Engineer: A loop tyrosine, set among glycines and hydrophobic side chains, marks this site on a DUF3060 domain-containing protein from Mycobacteriaceae.

The target sequence is MKWTTVGAALLCFAAGMAGGLAGGAPSAHAVPGDIHVYGVHETRTLDCNGGTLFINGVNNTVHAMGNCWAVTMQGSQNTVIAETIVNDVTVYGYDQTVYYHNGDPLLFDRGRELGMTNRLQRVAA

The starting design, a helical minibinder of 67 residues, is MSEEERQYYKQKLRELAKEMRENGVPEEFTSFLETVAGLDWSAEQLMEFLKSEQKIFSIFLKKKAEQ

Predicted structure:
């Protein structure tokens, strides 16, 4: 039995991404919206400022200040230490770590579905 | 010399993404590889990323074979 991608999830993804509106501007800088980190062996400190943090790469460490709406991690061996995560955490790959001090987000460990180990947990400040 | 290495690893990432897709790896994983292949990363960064993604794919294939 192949592991399955839920078709409804794919449709929700497309609808959310498309939004139905032309002319949307991509987020840049510390403006509310998406924050994309691409790296290998990099360390960054940033302010989520209510946006969604995307971590993409290998062996990066991100100190996420402020309120992150969500955190999404791709790649492997990345670590996020966040002050607050509000809505959700989604992690792909292996050996990924998300620690957060505040919030009650939904936790989606997509790597675990493939037998990979990740750590997603609330920790003491 | 490092440009040849960069192009080699970019090509390997695109080939891996294609193979993953053919084996049923979810699109969010494969689209990510293609995005990285287009980034202005060094050959070392691309190589390290490729090694990481090859491990992910090998784990996927092992799990698939156990079904």
């Amino acid at each position: 039995m192949k592991w399955t991608t839920v078709g409804a999830a794919l449709l929700c993804f497309a609808a959310g991404m498309a939004g139905g509106l032309a002319g949307g501007a991509p987020s840049a800088h510390a403006v509310p919206g998406d924050i994309h980190v691409y790296g290998v062996h990099e360390t960054r400190t940033l302010d989520c400022n209510g946006g969604t943090l995307f971590i993409n790469g290998v062996n990066n460490t991100v100190h996420a200040m402020g309120n992150c709406w969500a955190v999404t991690m791709q790649g492997s061996q990345n670590t996020v230490i966040a002050e607050t995560i509000v809505n959700d955490v989604t992690v792909y790959g292996y050996d990924q770590t998300v620690y957060y001090h505040n919030g009650d987000p939904l936790l989606f460990d997509r790597g675990r579905e493939l037998g990979m180990t990740n750590r997603l947990q609330r920790v003491a400040a | 010399m490092s440009e040849e290495e960069r192009q080699y690893y970019k090509q390997k990432l695109r080939e891996l993404a294609k193979e993953m897709r053919e084996n049923g790896v979810p699109e969010e994983f494969t689209s990510f590889l293609e995005t990285v292949a287009g980034l202005d990363w060094s050959a070392e960064q691309l190589m390290e990323f490729l090694k990481s993604e090859q491990k992910i794919f090998s784990i996927f294939l092992k799990k698939k074979a156990e079904q």

Analyst: That tyrosine is the target's Y94. The binder's third helix lies against it and against target V40, V58 and M116, while its second helix reaches target Y38, N56, Q74 and Y92. The structures and binding effects here, however plausible, are computed predictions rather than measurements. Each candidate is built from the incumbent, the best design so far, and compared with it.

Engineer: The first candidate combines V25I and E48F. Binder V25 sits in a loop with no lasting target contact, while E48, in helix 3, rests on target V40 and H41 and hydrogen-bonds to the histidine. Is this a gain, a loss or neutral for binding?

Analyst: Neutral, as predicted, so the starting design stays. I25 still finds no partner, and F48 keeps target V40 but loses H41. Binder F29 also picks up target R110. The histidine bond appears dispensable, at least in this combination.

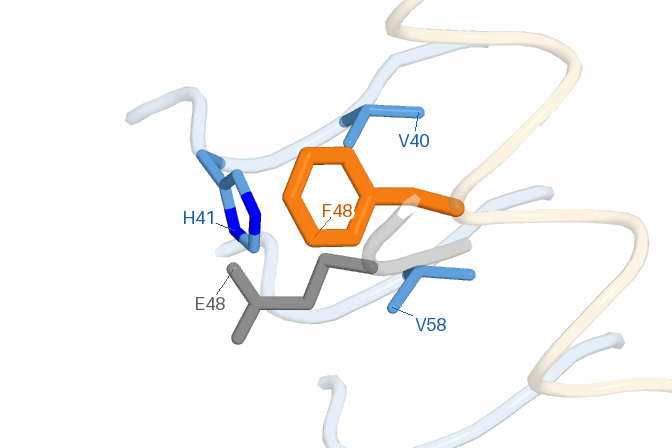
E48F beside target V40, H41 and V58, with the old side chain gray, the new one orange and target residues blue. In every panel, a dashed line is a polar contact in that particular model; the discussion ignores those that don't recur across predictions.

Engineer: Take E28S with E53L. In helix 2, binder E28 lies against target Y92, forms a salt bridge with R110 and has a backbone hydrogen bond with Q74. Binder E53, in helix 3, grazes target G75. Does the pair favour or disfavour binding?

Analyst: It is predicted to disfavour binding and is dropped. Neither new residue holds a contact, the binder shifts, and its F29 and F60 leave target Y92 and L114, respectively. Serine may be too short to reach the tyrosine, though either mutation could be responsible.

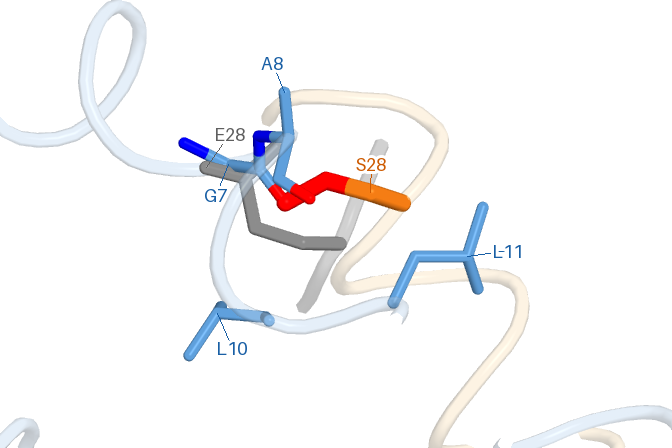
E28S with target G7, A8, L10 and L11, the old binder laid onto the new pose.

Engineer: What does E28F alone, replacing that same salt-bridging glutamate, do to the strength of the complex?

Analyst: Nothing notable in the prediction, and the incumbent stands. F28 retains target Y92 and the backbone bond with Q74 but gives up the salt bridge, while some contacts along helix 3 rearrange. This suggests that covering the tyrosine matters more here than carrying a charge.

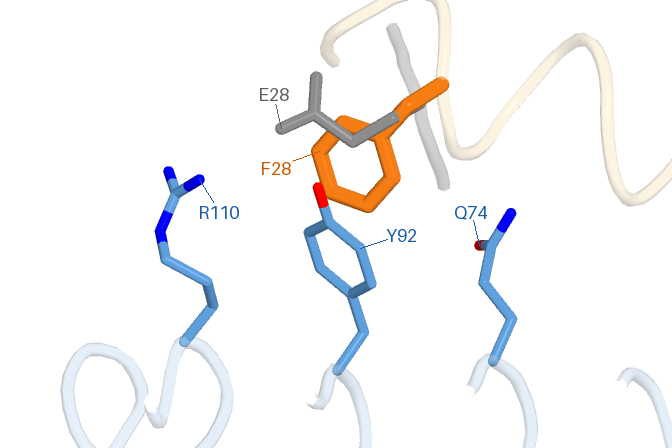
E28F near target Q74, Y92 and R110.

Engineer: Binder I56, in helix 3, nestles against target G93, Y94 and M116. Could I56E boost binding?

Analyst: No, it is expected to reduce binding sharply and is not kept. No reliable bound arrangement emerges, so there are no new contacts to read. The likely cost is stripping water from a carboxylate to place it against an aromatic ring and a methionine, neither of which can balance its charge.

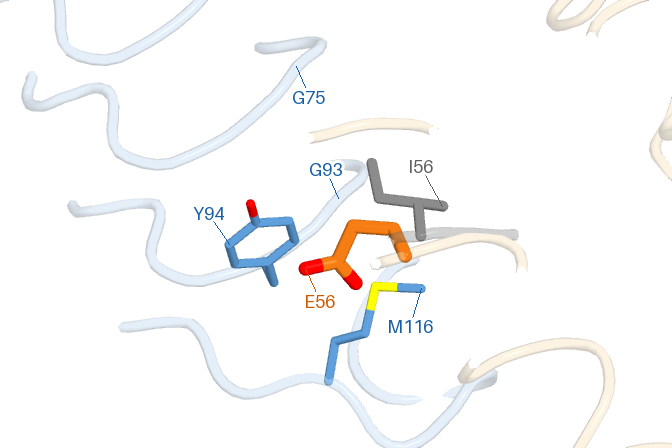
I56E laid onto the earlier design's pose, with target G75, G93, Y94 and M116.

Engineer: Consider F32T with W41Y. Binder F32, in helix 2, covers target N56, Q74 and G75, and the binder's loop residue W41 covers target Y38, G39 and V40. Is this candidate likely to gain or lose affinity?

Analyst: It is predicted to lose affinity, so neither mutation stays. T32 hydrogen-bonds to target N56 and Q74. Y41 bonds to the backbone of target Y38 and G39, but its packing shrinks to G39. The new bonds may not repay the loss of tryptophan's broad face, although the two effects cannot be separated.

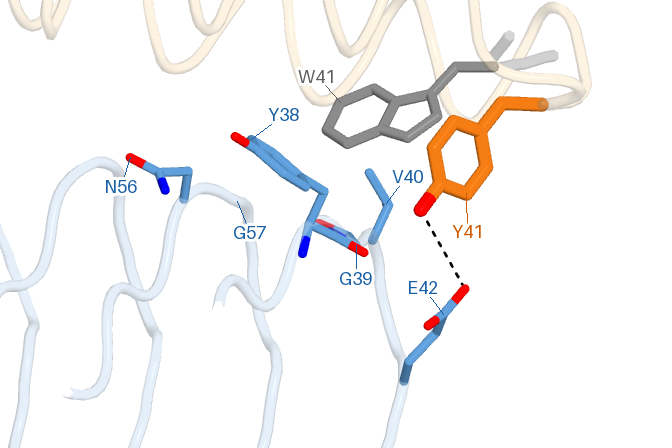
W41Y with target Y38, G39, V40 and their neighbours.

Engineer: Now F32Q alone, replacing the ring over target N56, Q74 and G75. Gain, loss or neutral?

Analyst: A large predicted gain, and this candidate becomes the incumbent. Q32 stays against target Q74 and hydrogen-bonds to N56. An amide can both donate and accept hydrogen bonds, so it plausibly suits these target amides better than a phenyl ring does. Threonine also makes bonds here, but it is shorter and comes with a second mutation.

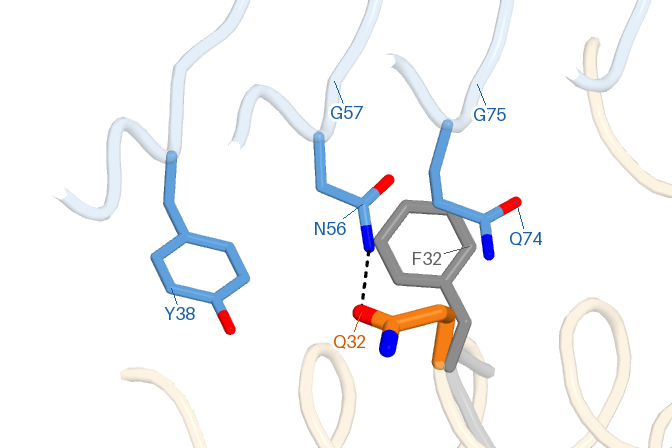
F32Q among target Y38, N56, G57, Q74 and G75.

Engineer: Binder S52, in helix 3, hydrogen-bonds to target S76. Does S52Q favour or disfavour binding?

Analyst: It strongly disfavours modelled binding, so serine stays. Q52 touches target V58 and bonds to Q77 and Y94 in place of S76. Those contacts do not explain the loss by themselves. Perhaps the helix sits too close to the target here to house a longer side chain comfortably.

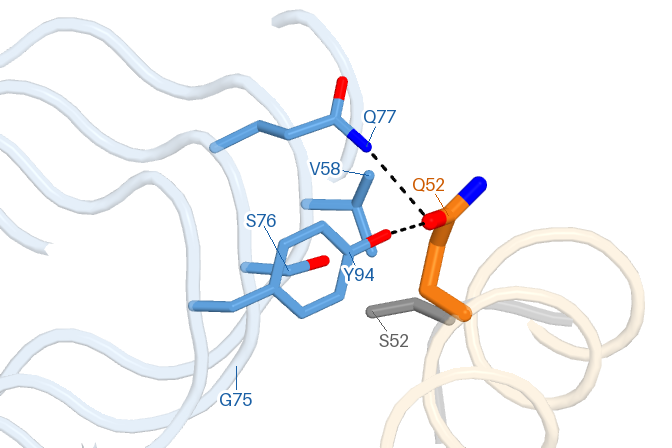
S52Q with target V58, S76, Q77 and Y94.

Engineer: The binder's loop residue L39 leans on target Y38, and its I56 on target G93, Y94 and M116. What do L39A and I56R together do to the strength of the complex?

Analyst: They weaken it in the prediction and are set aside. A39 loses the tyrosine, while R56 keeps target Y94 and M116 but not G93. Binder Q32 also loses its bond to target N56. Arginine's long hydrocarbon stem may preserve some packing, but its charge, the shortened leucine or both could account for the decline.

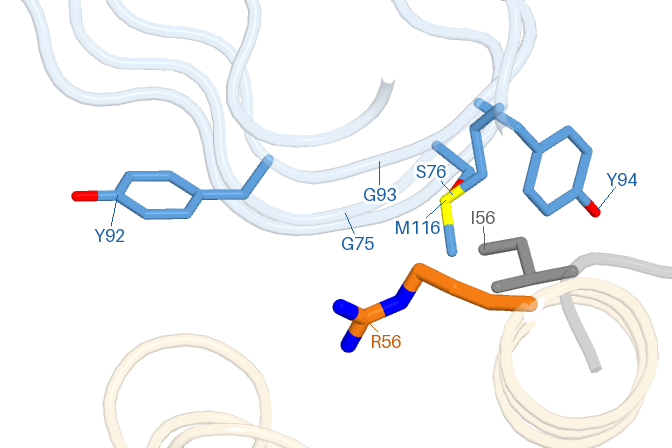
I56R near target Y92, G93, Y94 and M116.

Engineer: In helix 3, binder F49 lies over target N56, G57 and V58, and binder E53 just brushes target G75. Could F49Y with E53Q boost binding?

Analyst: Yes, predicted binding improves, and both join F32Q in the incumbent. Y49 packs against target N56 and G57 and hydrogen-bonds to N56, while Q53 only skims the surface. Helix 2 adjusts too: binder F29 takes over from E28 at target Q74, and binder Q32 bonds to target Y38. The added hydroxyl is an appealing explanation, but removing the charge at position 53 may also contribute.

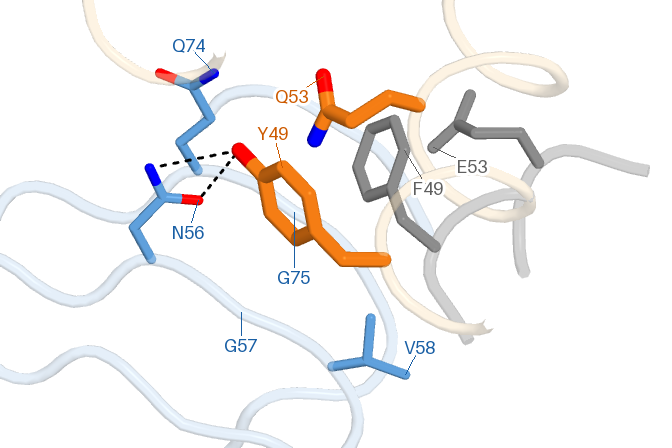
F49Y and E53Q with target N56, G57, V58, Q74 and G75.

Engineer: Binder S52 still bonds to target S76 in this incumbent. Is S52F likely to gain or lose affinity?

Analyst: It is expected to lose a great deal and is discarded. The ring meets target V58, G75, S76 and Y94, but the binder moves. Its Q32 loses packing against target Q74, and its Y49 against target N56. As with glutamine, the likely trouble is bulk, which here seems to pry neighbouring contacts apart.

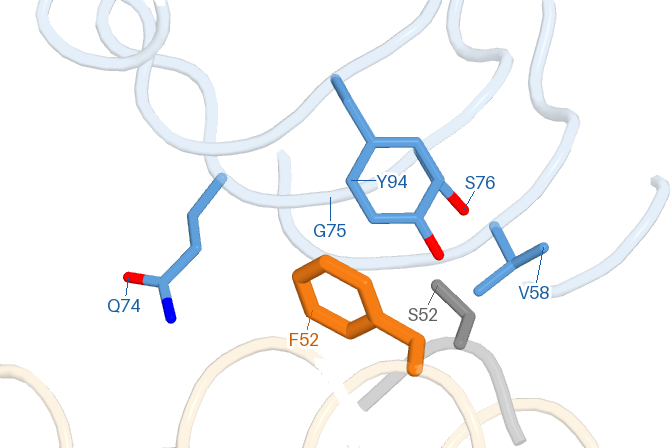
S52F among target V58, Q74, G75, S76 and Y94.

Engineer: Another helix 3 pair is E48W with K55F. Binder E48 contacts target V40 and H41, and binder K55 lies along target Y94. How would you label this candidate?

Analyst: A large predicted loss, leaving the incumbent in place. The binder has no dependable placement on the target, so contacts cannot explain it. The earlier tolerance of phenylalanine at position 48 suggests that a ring there is acceptable in itself. The larger tryptophan, the replacement of lysine or their combination may be at fault.

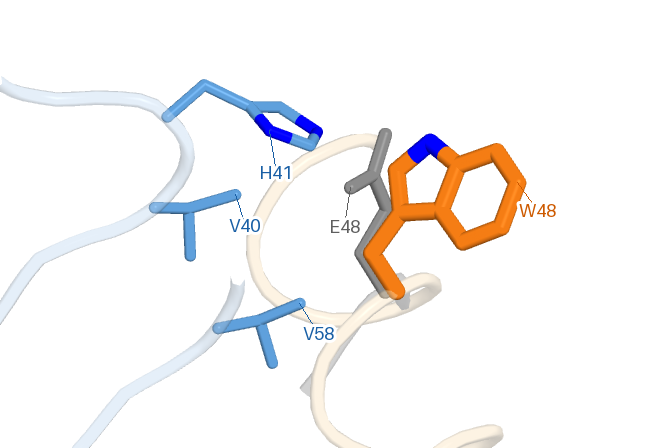
E48W beside target V40, H41 and V58.

Engineer: Binder Q45, early in helix 3, touches target V40. Does Q45F favour or disfavour binding?

Analyst: It is computed to disfavour binding heavily, so glutamine remains. F45 spreads across target Y38, G39, V40 and G57, and the pose changes. Binder E28 gains contacts with target Y92 and R110, but binder F29 leaves target Q74 and binder Q32 loses its bond to target Y38. The ring may crowd a patch that binder W41 already occupies.

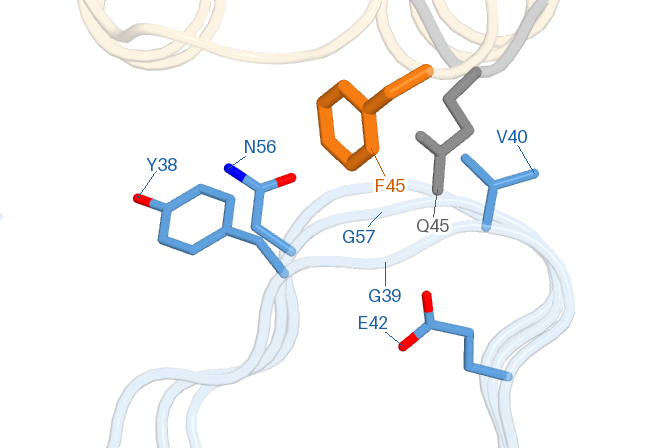
Q45F with target Y38, G39, V40 and G57.

Engineer: Binder I56 now contacts target G75, G93, Y94 and M116. What does I56M do to the strength of the complex?

Analyst: It strengthens the modelled complex and is carried forward. M56 keeps target Y94 and M116 while leaving the glycines. The binder resettles, bringing its P26, E28 and F29 against target L114, Y92 and R110, respectively. Methionine is uncharged, unlike glutamate or arginine, and more flexible than isoleucine, which may allow an easier fit. The helix 2 contacts lost with Q45F go here too, so they seem inessential.

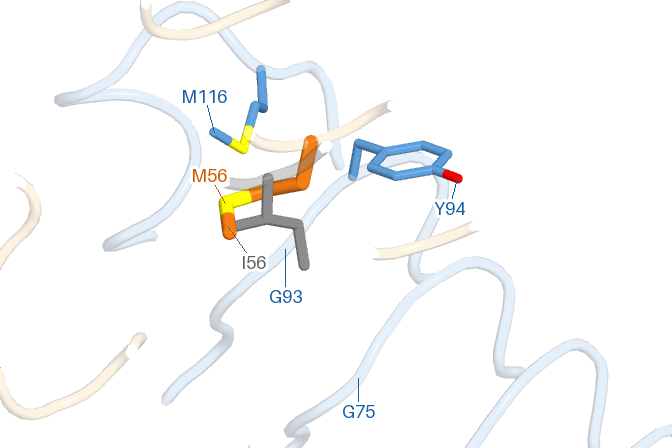
I56M beside target G75, G93, Y94 and M116.

Engineer: Binder T30, in helix 2, has no persistent contact with the target. Could T30I boost binding?

Analyst: No, predicted binding stays level, and threonine is retained. I30 makes no lasting contact either, although binder S52 regains its bond to target S76. Extra hydrophobic surface probably offers little when it has nothing on the target to cover.

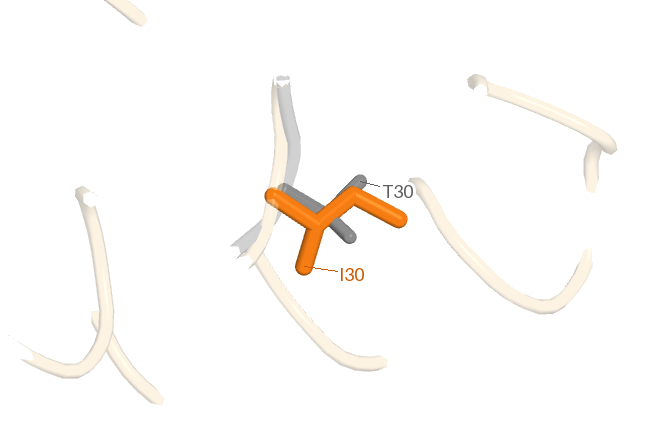
T30I, with no target residue close enough to be drawn.

Engineer: Take S52R with K63A, both in helix 3. Binder S52 now sits against target V58 and has a backbone hydrogen bond with Y94, while binder K63 rests on target L114 and G115. Is affinity likely to rise or fall?

Analyst: It is predicted to fall steeply, and the pair is rejected. R52 keeps those contacts and adds a bond to target Q77, but A63 loses its partners. The binder shifts, taking its P26 off target L114 and its F29 off target R110 and G111. This fits crowding at position 52, though the missing lysine may share the blame.

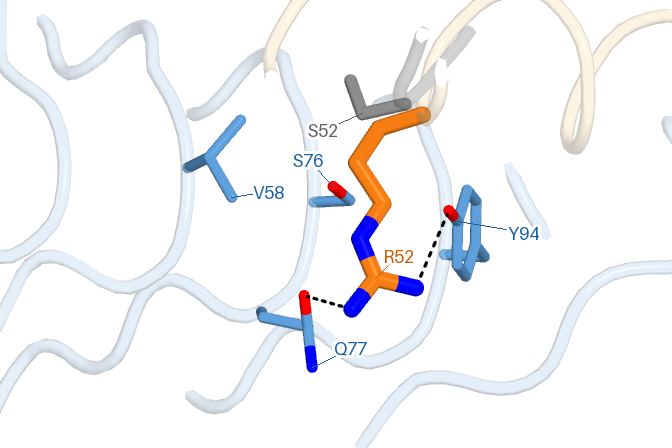
S52R near target V58, S76, Q77 and Y94.

Engineer: In the incumbent, binder E48 touches only target V40. Is E48T a gain, a loss or neutral?

Analyst: Neutral by prediction, so glutamate stays. T48 holds target V40 and also reaches V58. Its methyl group plausibly suits the valines, and again the negative charge seems unnecessary.

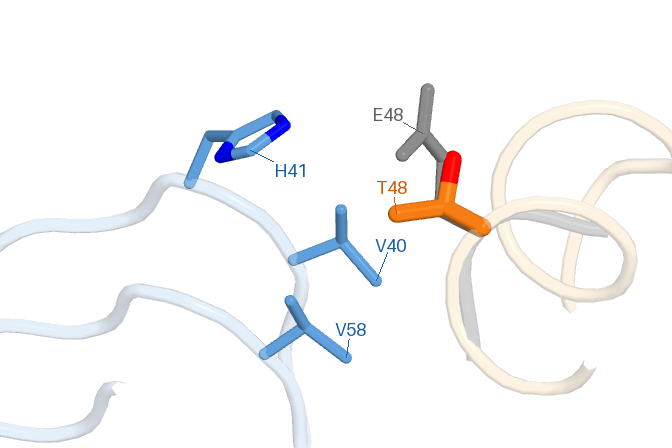
E48T with target V40, H41 and V58.

Engineer: E48G removes that same side chain from beside target V40. Does it favour or disfavour binding?

Analyst: It strongly disfavours predicted binding and is not adopted. G48 loses target V40 and scarcely reaches V58. Binder Q32 trades its bond to the backbone of target G75 for one to N56, among other rearrangements. Since glutamate, threonine and phenylalanine all seem acceptable, the position probably needs some side chain against the valine. Glycine may also destabilise the helix.

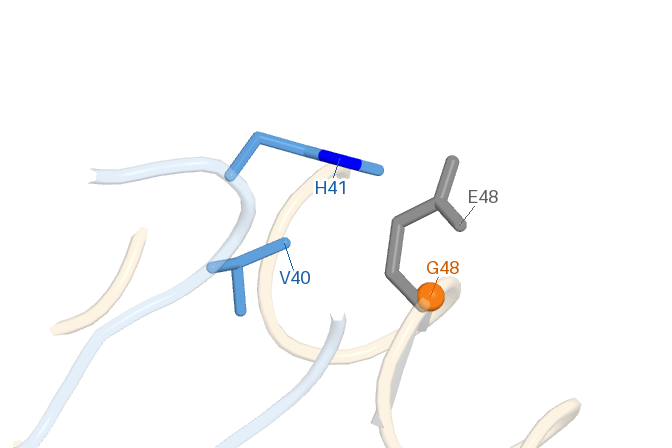
E48G beside target V40 and H41.

Engineer: Which design comes out best overall?

Analyst: The one carrying F32Q, F49Y, E53Q and I56M. It is predicted to bind far better than the starting design, and its interface is modelled with confidence.

Its sequence is MSEEERQYYKQKLRELAKEMRENGVPEEFTSQLETVAGLDWSAEQLMEYLKSQQKMFSIFLKKKAEQ

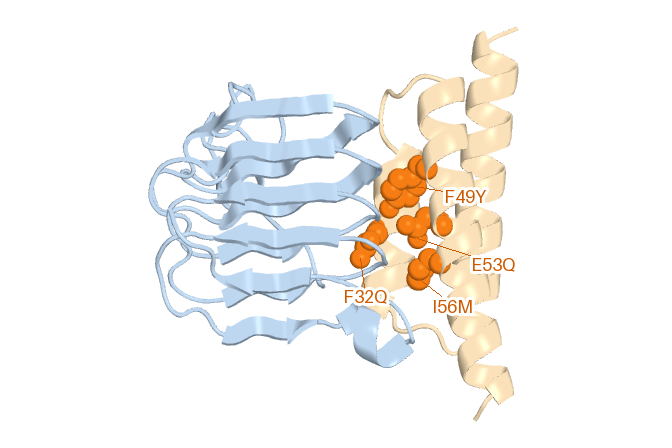
The whole final complex, with the target pale blue, the binder pale orange and the side chains that differ from the start as orange spheres.

Engineer: What does this target want from a binder?

Analyst: The predictions favour polar partners for the patch around target N56, Q74 and G75, with hydrophobic packing on either side. Glutamine at binder position 32 has the clearest support, and it ends up against target Q74, bonded to the backbone of G75. Binder Y49 supplies the bond to target N56, though its benefit is seen only together with Q53.

On one side, binder position 56 does best with a flexible, nonpolar methionine against target Y94 and M116, flanked by binder K55 and I59, while binder F29 and F60 cover target L114. On the other, binder L39 and W41 cover target Y38, although neither is changed on its own. Position 48 appears to need a side chain on target V40, with or without a charge.

The predictions favour keeping binder position 52 small and avoiding charge at 56, phenylalanine at 45 and glycine at 48. Added contacts alone are a poor guide here, since a larger side chain can touch more of the target while predicted binding falls.